Engineer: A tryptophan sits on one helix of the site, with leucines nearby and charged residues around them. The target is a plasmid stabilization protein from Niveispirillum, possibly a single domain of it, and the binder is a nanobody.

Target sequence: MASYEFSALAEEDALDIWCHIAADRPLAADRMLSRIHQAATRCAAFPGLGRRRLELSDDARVLPVDSYLLIYHAVPTGIIIDRILHAARDIDTEFSE

Starting nanobody: QVQLQESGGGLVQAGGSLRLSCAASERTDSINVMGWFRQAPGREREFLAQIRLKGGSTYYAESVKDRTTISRDNAKNTVYLEMNNLNADDTGIYFCAASELPVAFGERFYQYWGQGTQVTVSS

Predicted complex (target, then binder):
């Protein structure tokens, strides 16, 4: 069965997203996290769903989820989610580190 | 199927501490996160703390993080909640919960729930 895991940075990204939204709209924060899990499930089943972004890395793929980008790579058991970043942020800076 | 059993509730004096245990059934391989919630009479269920079983990272509700610790016994399928400096507002039913998701925070992301254990704080 295809599965997904979060990198340590992606876990922090998810917490930051949830906390930021939940400060004003707790139900919307839960809905956003649900959409992230749903997108991750789809990508685990179909790893090629996200577009390749070779400027990020050789195996990076990106799928938009509302105003966020789900950045992941395929592994034999499914995918690993590397980051979840706001679309307006500089993606190159986050991966250059 | 995962079954959860809380223990360690009861009567506690104000200013005191509680230590709750949650035993999970065998075959917890599919469980990624365990957490604790509580519900006071007439109130909605409140998230307290969670621990990721792989790696042991923890997250606490802001309202209790200064006096609360969630921990796990690696040799057992058991998760613990310690809370210090109790007051009357801490009275309620405390629930253990488990999630198959790699990230959970709100109660809707937890699939398995214990029956709860009563904690009553007396003055």
């Amino acid at each position: 069965m295809a599965s997904y895991e979060f990198s340590a940075l992606a876990e922090e990204d998810a917490l930051d997203i949830w906390c930021h939204i939940a400060a004003d709209r707790p139900l919307a924060a839960d809905r956003m996290l649900s959409r992230i899990h749903q997108a991750a499930t789809r990508c685990a089943a179909f790893p090629g769903l996200g577009r390749r972004r070779l400027e990020l890395s050789d195996d990076a793929r990106v799928l938009p989820v509302d105003s966020y980008l789900l950045i992941y790579h395929a592994v034999p058991t499914g995918i690993i989610i590397d980051r979840i970043l706001h679309a307006a942020r500089d993606i190159d800076t986050e991966f250059s580190e | 199927q995962v079954q959860l059993q809380e223990s360690g509730g009861g009567l506690v004096q104000a200013g005191g501490s509680l230590r709750l245990s949650c035993a999970a059934s065998e075959r917890t391989d599919s469980i990624n996160v365990m957490g604790w919630f509580r519900q006071a009479p007439g109130r909605e269920r409140e998230f307290l703390a969670q621990i990721r079983l792989k790696g042991g990272s923890t997250y606490y509700a802001e309202s209790v993080k200064d006096r609360t610790t969630i921990s796990r016994d690696n040799a057992k399928n058991t998760v613990y909640l310690e809370m210090n400096n109790l007051n009357a507002d801490d009275t309620g039913i405390y629930f253990c919960a488990a999630s198959e998701l790699p990230v959970a925070f709100g109660e809707r992301f937890y699939q398995y729930w214990g029956q709860g254990t009563q904690v009553t704080v007396s003055s």

Analyst: That tryptophan is the target's W18, with both chains numbered sequentially rather than by an antibody scheme. The nanobody's CDR3 lies across the target's helices and reaches Y4 and F6 on a strand, while CDR2 meets E5, E11 and L15. Every structure and outcome here is computed, so even a plausible binding effect is unmeasured.

Engineer: The best design so far is the parent, and all edits are to the nanobody. Would F105L be preferred over the parent for engaging the target?

Analyst: No, the parent is predicted to bind far better. In CDR3, F105 rests against the target's A14, L15, W18 and L33. Leucine keeps the hydrophobic character with less bulk, but no reliable pose emerges, so the cause is unclear.

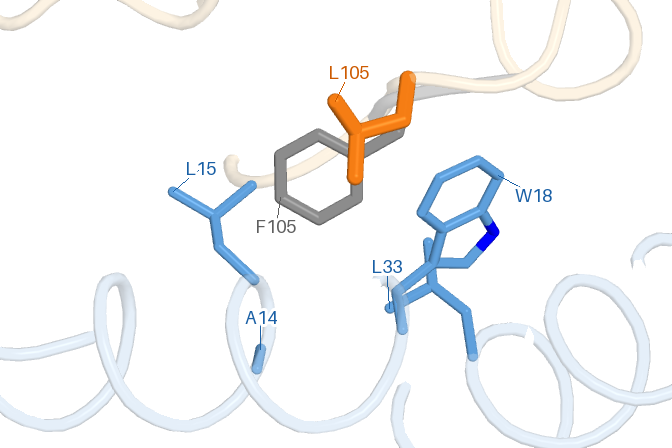
F105L beside target A14, L15, W18 and L33, with the old side chain gray, the new one orange and target residues blue. Each close-up shows one of several predicted models, with close polar atoms joined by dashes; a bond that most other predictions lack is treated as absent in the text.

Engineer: Hypothetically, would V103P make binding worse or better?

Analyst: Much worse, by prediction. V103 in CDR3 touches target F6 and L33, and its backbone hydrogen-bonds to H37. The variant has no dependable pose. Proline lacks an amide hydrogen and restricts the backbone, which may disrupt that arrangement.

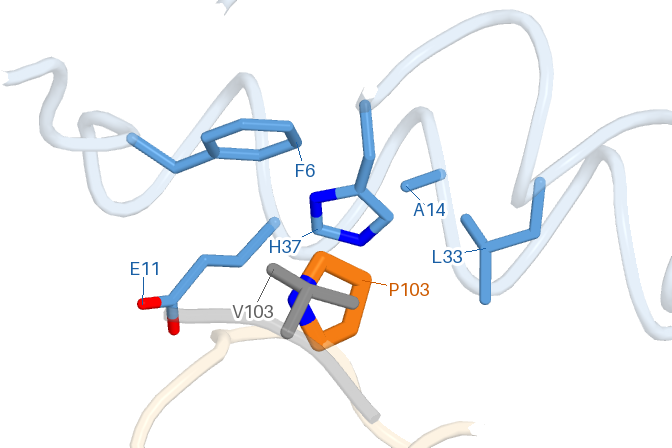
V103P with target F6, E11, A14, L33 and H37.

Engineer: In which direction does L101M shift affinity?

Analyst: Downward; affinity likely drops. L101 in CDR3 leans on the target's H37. Methionine is also hydrophobic but more flexible, and may support that contact less well, though the variant's placement is too uncertain to tell.

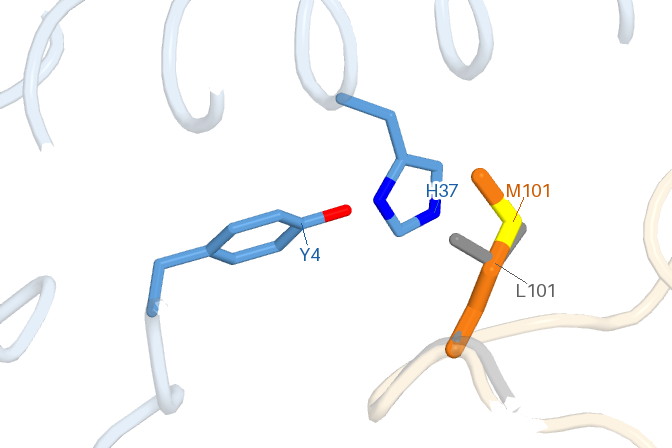
L101M near target Y4 and H37.

Engineer: Would F105E leave the nanobody binding any differently from the parent?

Analyst: Yes, far more weakly in the model, with no credible pose. A carboxylate replaces the ring that lies among target A14, L15, W18 and L33, and burying a charge in such nonpolar surroundings is probably costly.

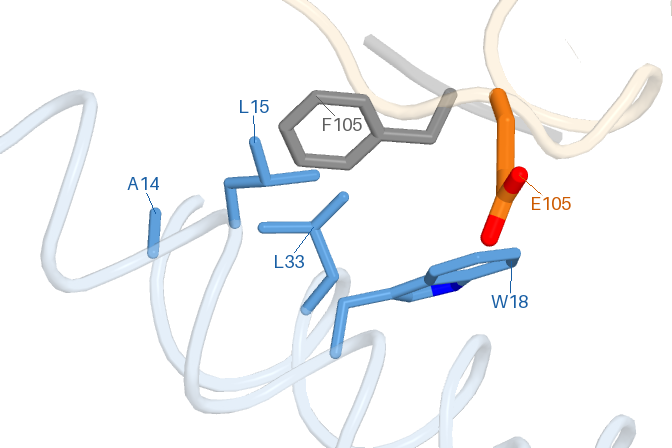
F105E laid onto the parent's pose, with target A14, L15, W18 and L33.

Engineer: How do you evaluate the effect of F109W on affinity?

Analyst: Predicted affinity decreases sharply. F109 in CDR3 lies along target D30, L33, S34 and H37. The larger indole may not fit against that helix, although the variant gives no trustworthy structure to check.

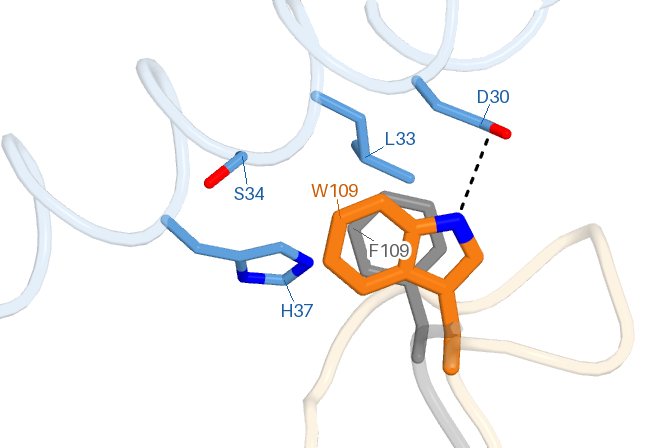
F109W with target D30, L33, S34 and H37.

Engineer: Would the V103K variant be preferred over the parent?

Analyst: No, the parent is expected to bind far better. A long, charged lysine seems ill suited to valine's nonpolar spot between target F6 and L33, and the variant finds no convincing position.

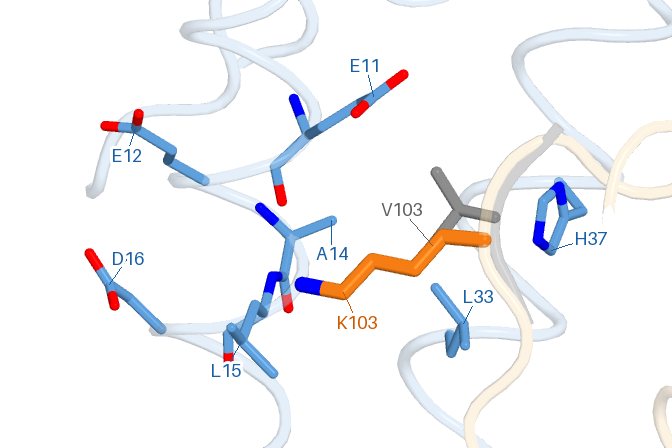
V103K laid onto the parent's pose, with target residues including E11, A14, L33 and H37.

Engineer: Would L101P make the nanobody worse at binding, or better?

Analyst: Far worse, as modelled, and its pose is unresolved. Proline removes the leucine that meets target H37 and sits directly before the nanobody's P102. Consecutive prolines could force the loop into a different shape.

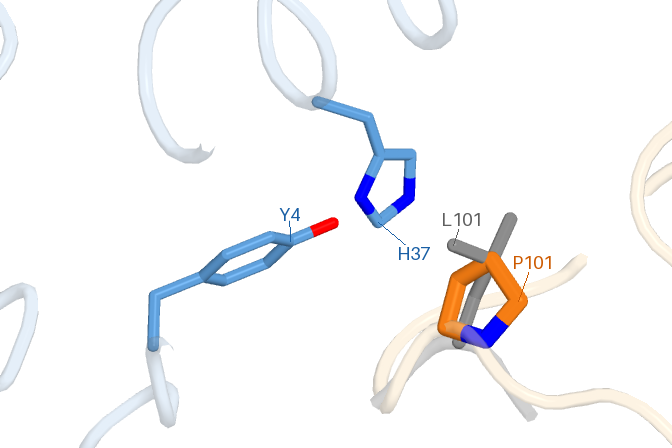
L101P near target Y4 and H37.

Engineer: Which way do you predict G106L moves affinity?

Analyst: Downward; it likely drops steeply. G106 in CDR3 only grazes target D30, and the leucine variant cannot be placed reliably. Glycine may allow a turn, or a close approach, that a side chain obstructs.

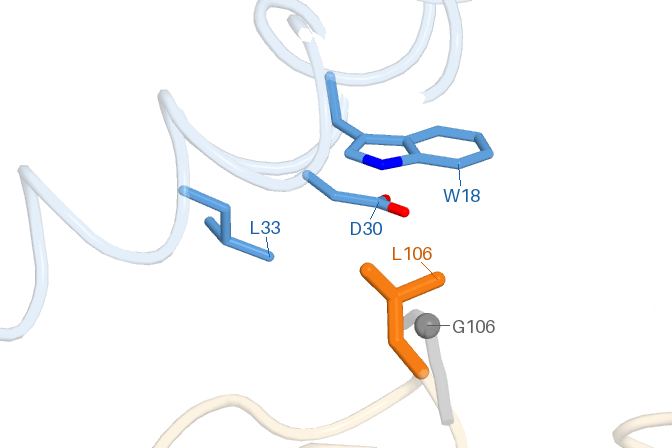
G106L with target W18, D30 and L33.

Engineer: Would S57Y/Y59T bind any differently from the parent?

Analyst: No, essentially no differently by prediction. In CDR2, S57 just brushes target E11, whereas Y57 reaches A8. T59 keeps the tyrosine's contact with target L15 and adds a hydrogen bond to E11. The nanobody's V103 also gains E11, while F105 loses L33. These changes may offset each other, and the edits cannot be judged separately. The parent stays.

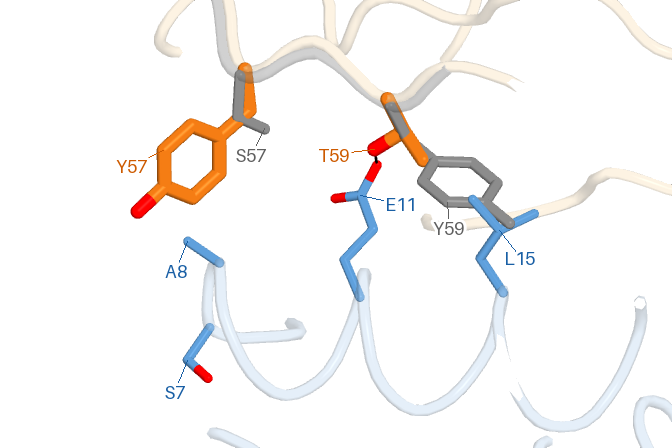
S57Y/Y59T with the old binder laid onto the new pose, showing target S7, A8, E11 and L15.

Engineer: What is the effect of Y59W on affinity?

Analyst: Computed affinity decreases. Tryptophan contacts target L15 just as tyrosine does, so the contacts don't explain the loss. The larger ring may simply be awkward here.

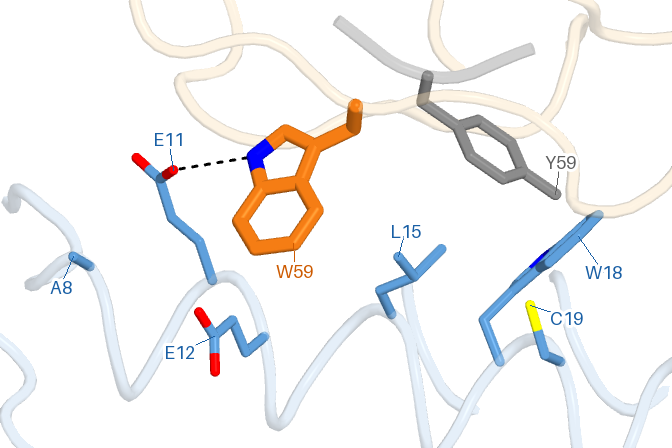
Y59W with target residues including E11, E12, L15 and W18.

Engineer: Would F105L/F109L be preferred over the parent?

Analyst: Yes, it is predicted to bind better and becomes the new parent. L105 keeps target L15, W18 and L33 but gives up A14. L109 keeps L33 and S34 but gives up D30 and H37. The nanobody's R52 also stops packing against target E11. Fewer contacts don't explain a gain, but F105L alone is strongly disfavored, so the positions appear coupled. Perhaps the loop settles differently when both rings shrink.

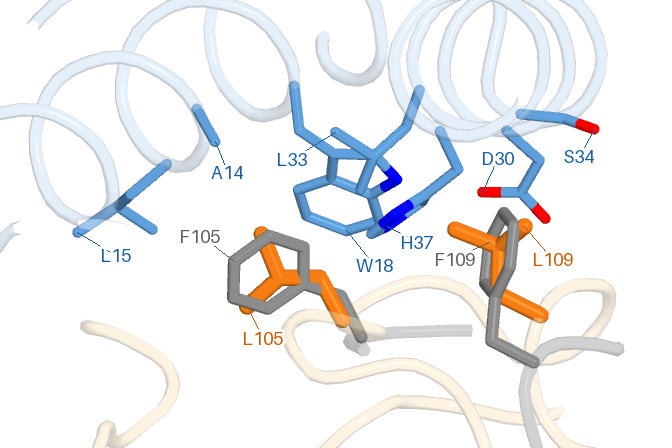
F105L/F109L with target A14, L15, W18, D30, L33, S34 and H37.

Engineer: Hypothetically, would R52S make this new parent worse or better?

Analyst: Better, according to the prediction, so it carries forward. R52 in CDR2 forms salt bridges with target E5 and E11, while serine makes no lasting contact. The gain isn't evident from those contacts. One possibility is that desolvating and immobilizing the arginine costs more than its bridges return.

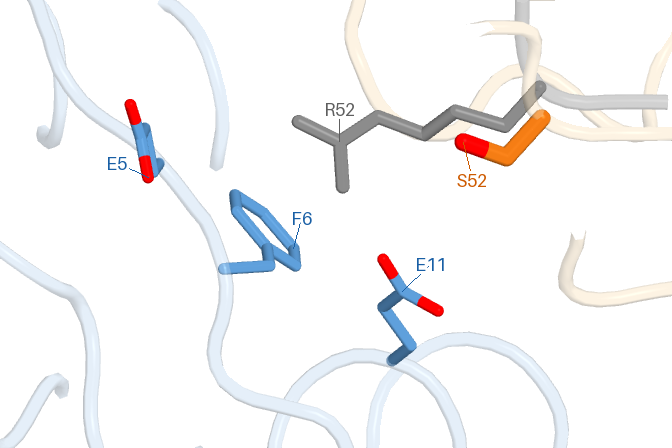
R52S near target E5, F6 and E11.

Engineer: In which direction does P102I shift affinity?

Analyst: Downward; affinity likely falls a long way. P102 in CDR3 nestles against target Y4, F6 and H37. Isoleucine keeps Y4 and F6, adds E5, and meets H37 through a backbone hydrogen bond instead. Along the loop, V103 gains target A14 and L109 gains D30, but L105 loses L33, and R108 loses its packing and backbone bond with D30. That rearrangement suggests proline holds the whole loop in register.

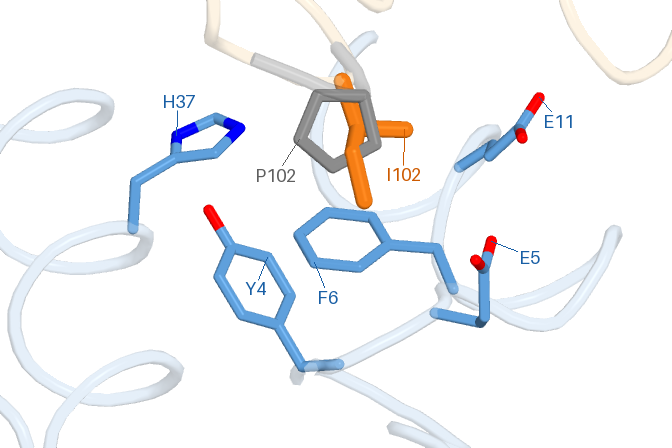
P102I with target Y4, E5, F6, E11 and H37.

Engineer: Would L109F bind any differently from the parent?

Analyst: Yes, it is expected to bind much more weakly. Leucine's contacts with target L33 and S34 give way to an uncertain pose. This recreates the L105 and F109 pairing of the F105L variant, supporting the idea that L105 depends on its partner at 109.

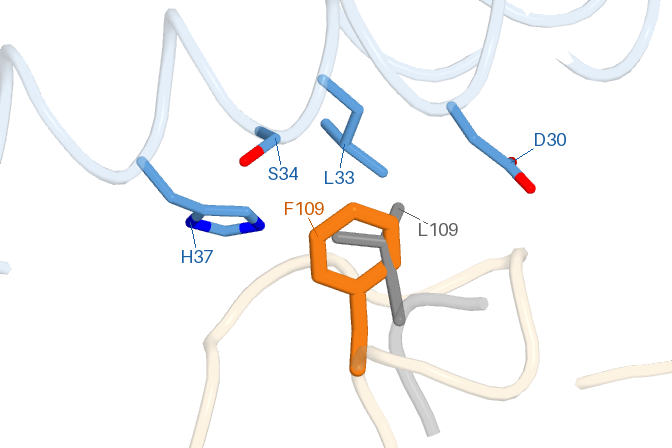
L109F with target D30, L33, S34 and H37.

Engineer: How would you evaluate L109V?

Analyst: Modelled affinity decreases greatly, and no stable placement emerges. Valine is shorter and branches next to the backbone, so it may fail to reach target L33 and S34 as leucine does.

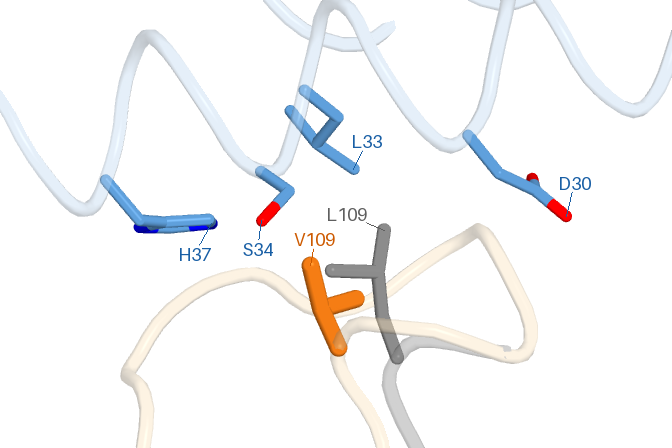
L109V with target D30, L33, S34 and H37.

Engineer: Would Y59L be preferred over the parent?

Analyst: Yes, it is predicted to bind far better and becomes the parent. Y59 by now hydrogen-bonds to target E11 and lies against E11 and L15. Leucine gives up the hydrogen bond but keeps the packing, and the nanobody's L105 regains target A14. A compact aliphatic group may let the surfaces close more snugly. That fits the loss with tryptophan, while the threonine result is confounded by S57Y.

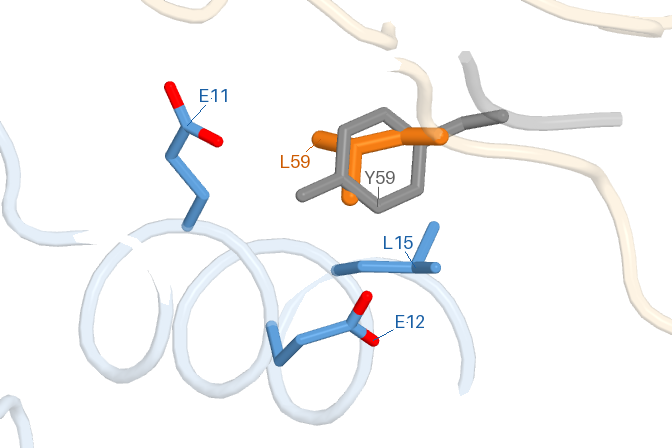
Y59L with target E11, E12 and L15.

Engineer: Would R108H make binding worse or better?

Analyst: Neither, in the model, so R108 stays. This CDR3 arginine lies against target L27 and D30, making a backbone hydrogen bond and a salt bridge to D30. Histidine keeps the packing and backbone bond, and replaces the bridge with a hydrogen bond. A full positive charge therefore seems dispensable.

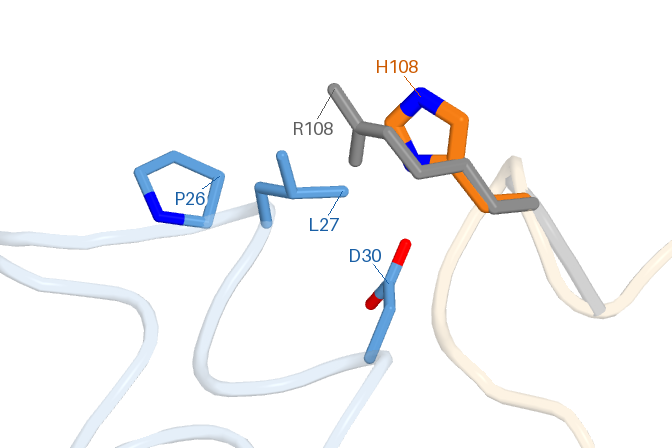
R108H with target P26, L27 and D30.

Engineer: Which way does L109I shift affinity?

Analyst: Downward; affinity likely drops. Isoleucine touches target D30 instead of L33 and S34. It has leucine's size but branches closer to the backbone, so shape appears to matter beyond hydrophobicity.

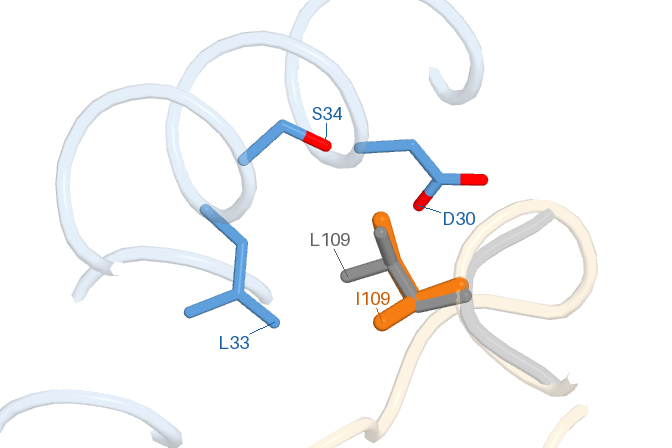
L109I with target D30, L33 and S34.

Engineer: Would G106Y bind any differently from the parent?

Analyst: Yes, far more weakly by prediction. G106 only skims target W18 and D30, and tyrosine leaves the complex without a reliable pose. As with leucine, the turn or the gap may be too tight for a bulky side chain.

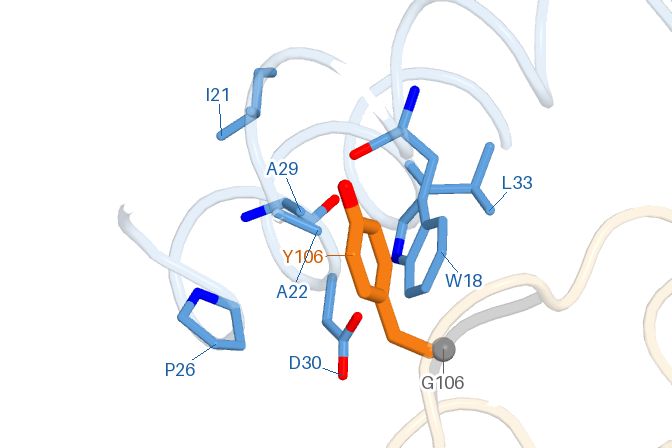
G106Y laid onto the parent's pose, with target residues including W18, P26, D30 and L33.

Engineer: Which design comes out best overall?

Analyst: The one carrying R52S/Y59L/F105L/F109L. It is predicted to bind far better than the start, with a confidently modelled interface.

Final nanobody: QVQLQESGGGLVQAGGSLRLSCAASERTDSINVMGWFRQAPGREREFLAQISLKGGSTLYAESVKDRTTISRDNAKNTVYLEMNNLNADDTGIYFCAASELPVALGERLYQYWGQGTQVTVSS

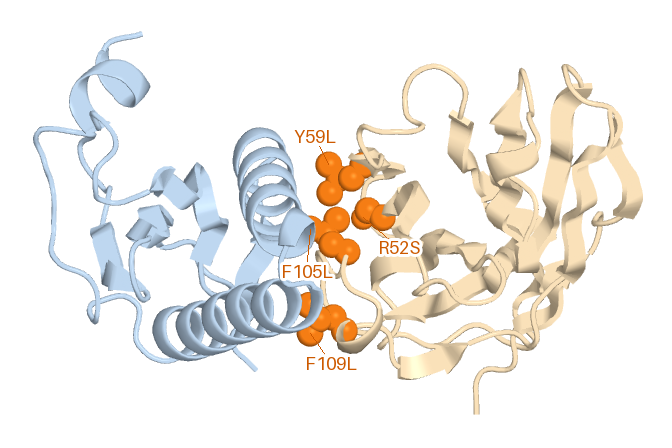
The whole final complex, with the target pale blue, the binder pale orange and side chains that differ from the start as orange spheres.

Engineer: What does this target want from a binder?

Analyst: The predictions favor closely fitted, mostly aliphatic side chains. The nanobody's L105 covers target A14, L15, W18 and L33, paired with L109 against L33 and S34. L59 meets target E11 and L15, and framework F47 lies against W18. Toward the strand, L101, P102 and V103 together engage target Y4, F6 and H37, with P102 apparently setting the loop's shape and V103 bonding to H37 through its backbone.

Around that core, the models favor modest polar contacts: S57 hydrogen-bonding to target E11, and arginine or histidine at 108 facing D30. Serine at 52 is preferred to a salt-bridging arginine, and glycine at 106 to the bulkier residues tried.

They argue against lysine at 103, glutamate at 105, new prolines at 101 or 103, methionine at 101, isoleucine at 102 and tryptophan at 59 or 109. With L105 in place, phenylalanine, valine and isoleucine at 109 all fare worse than leucine, so positions 105 and 109 are best chosen together.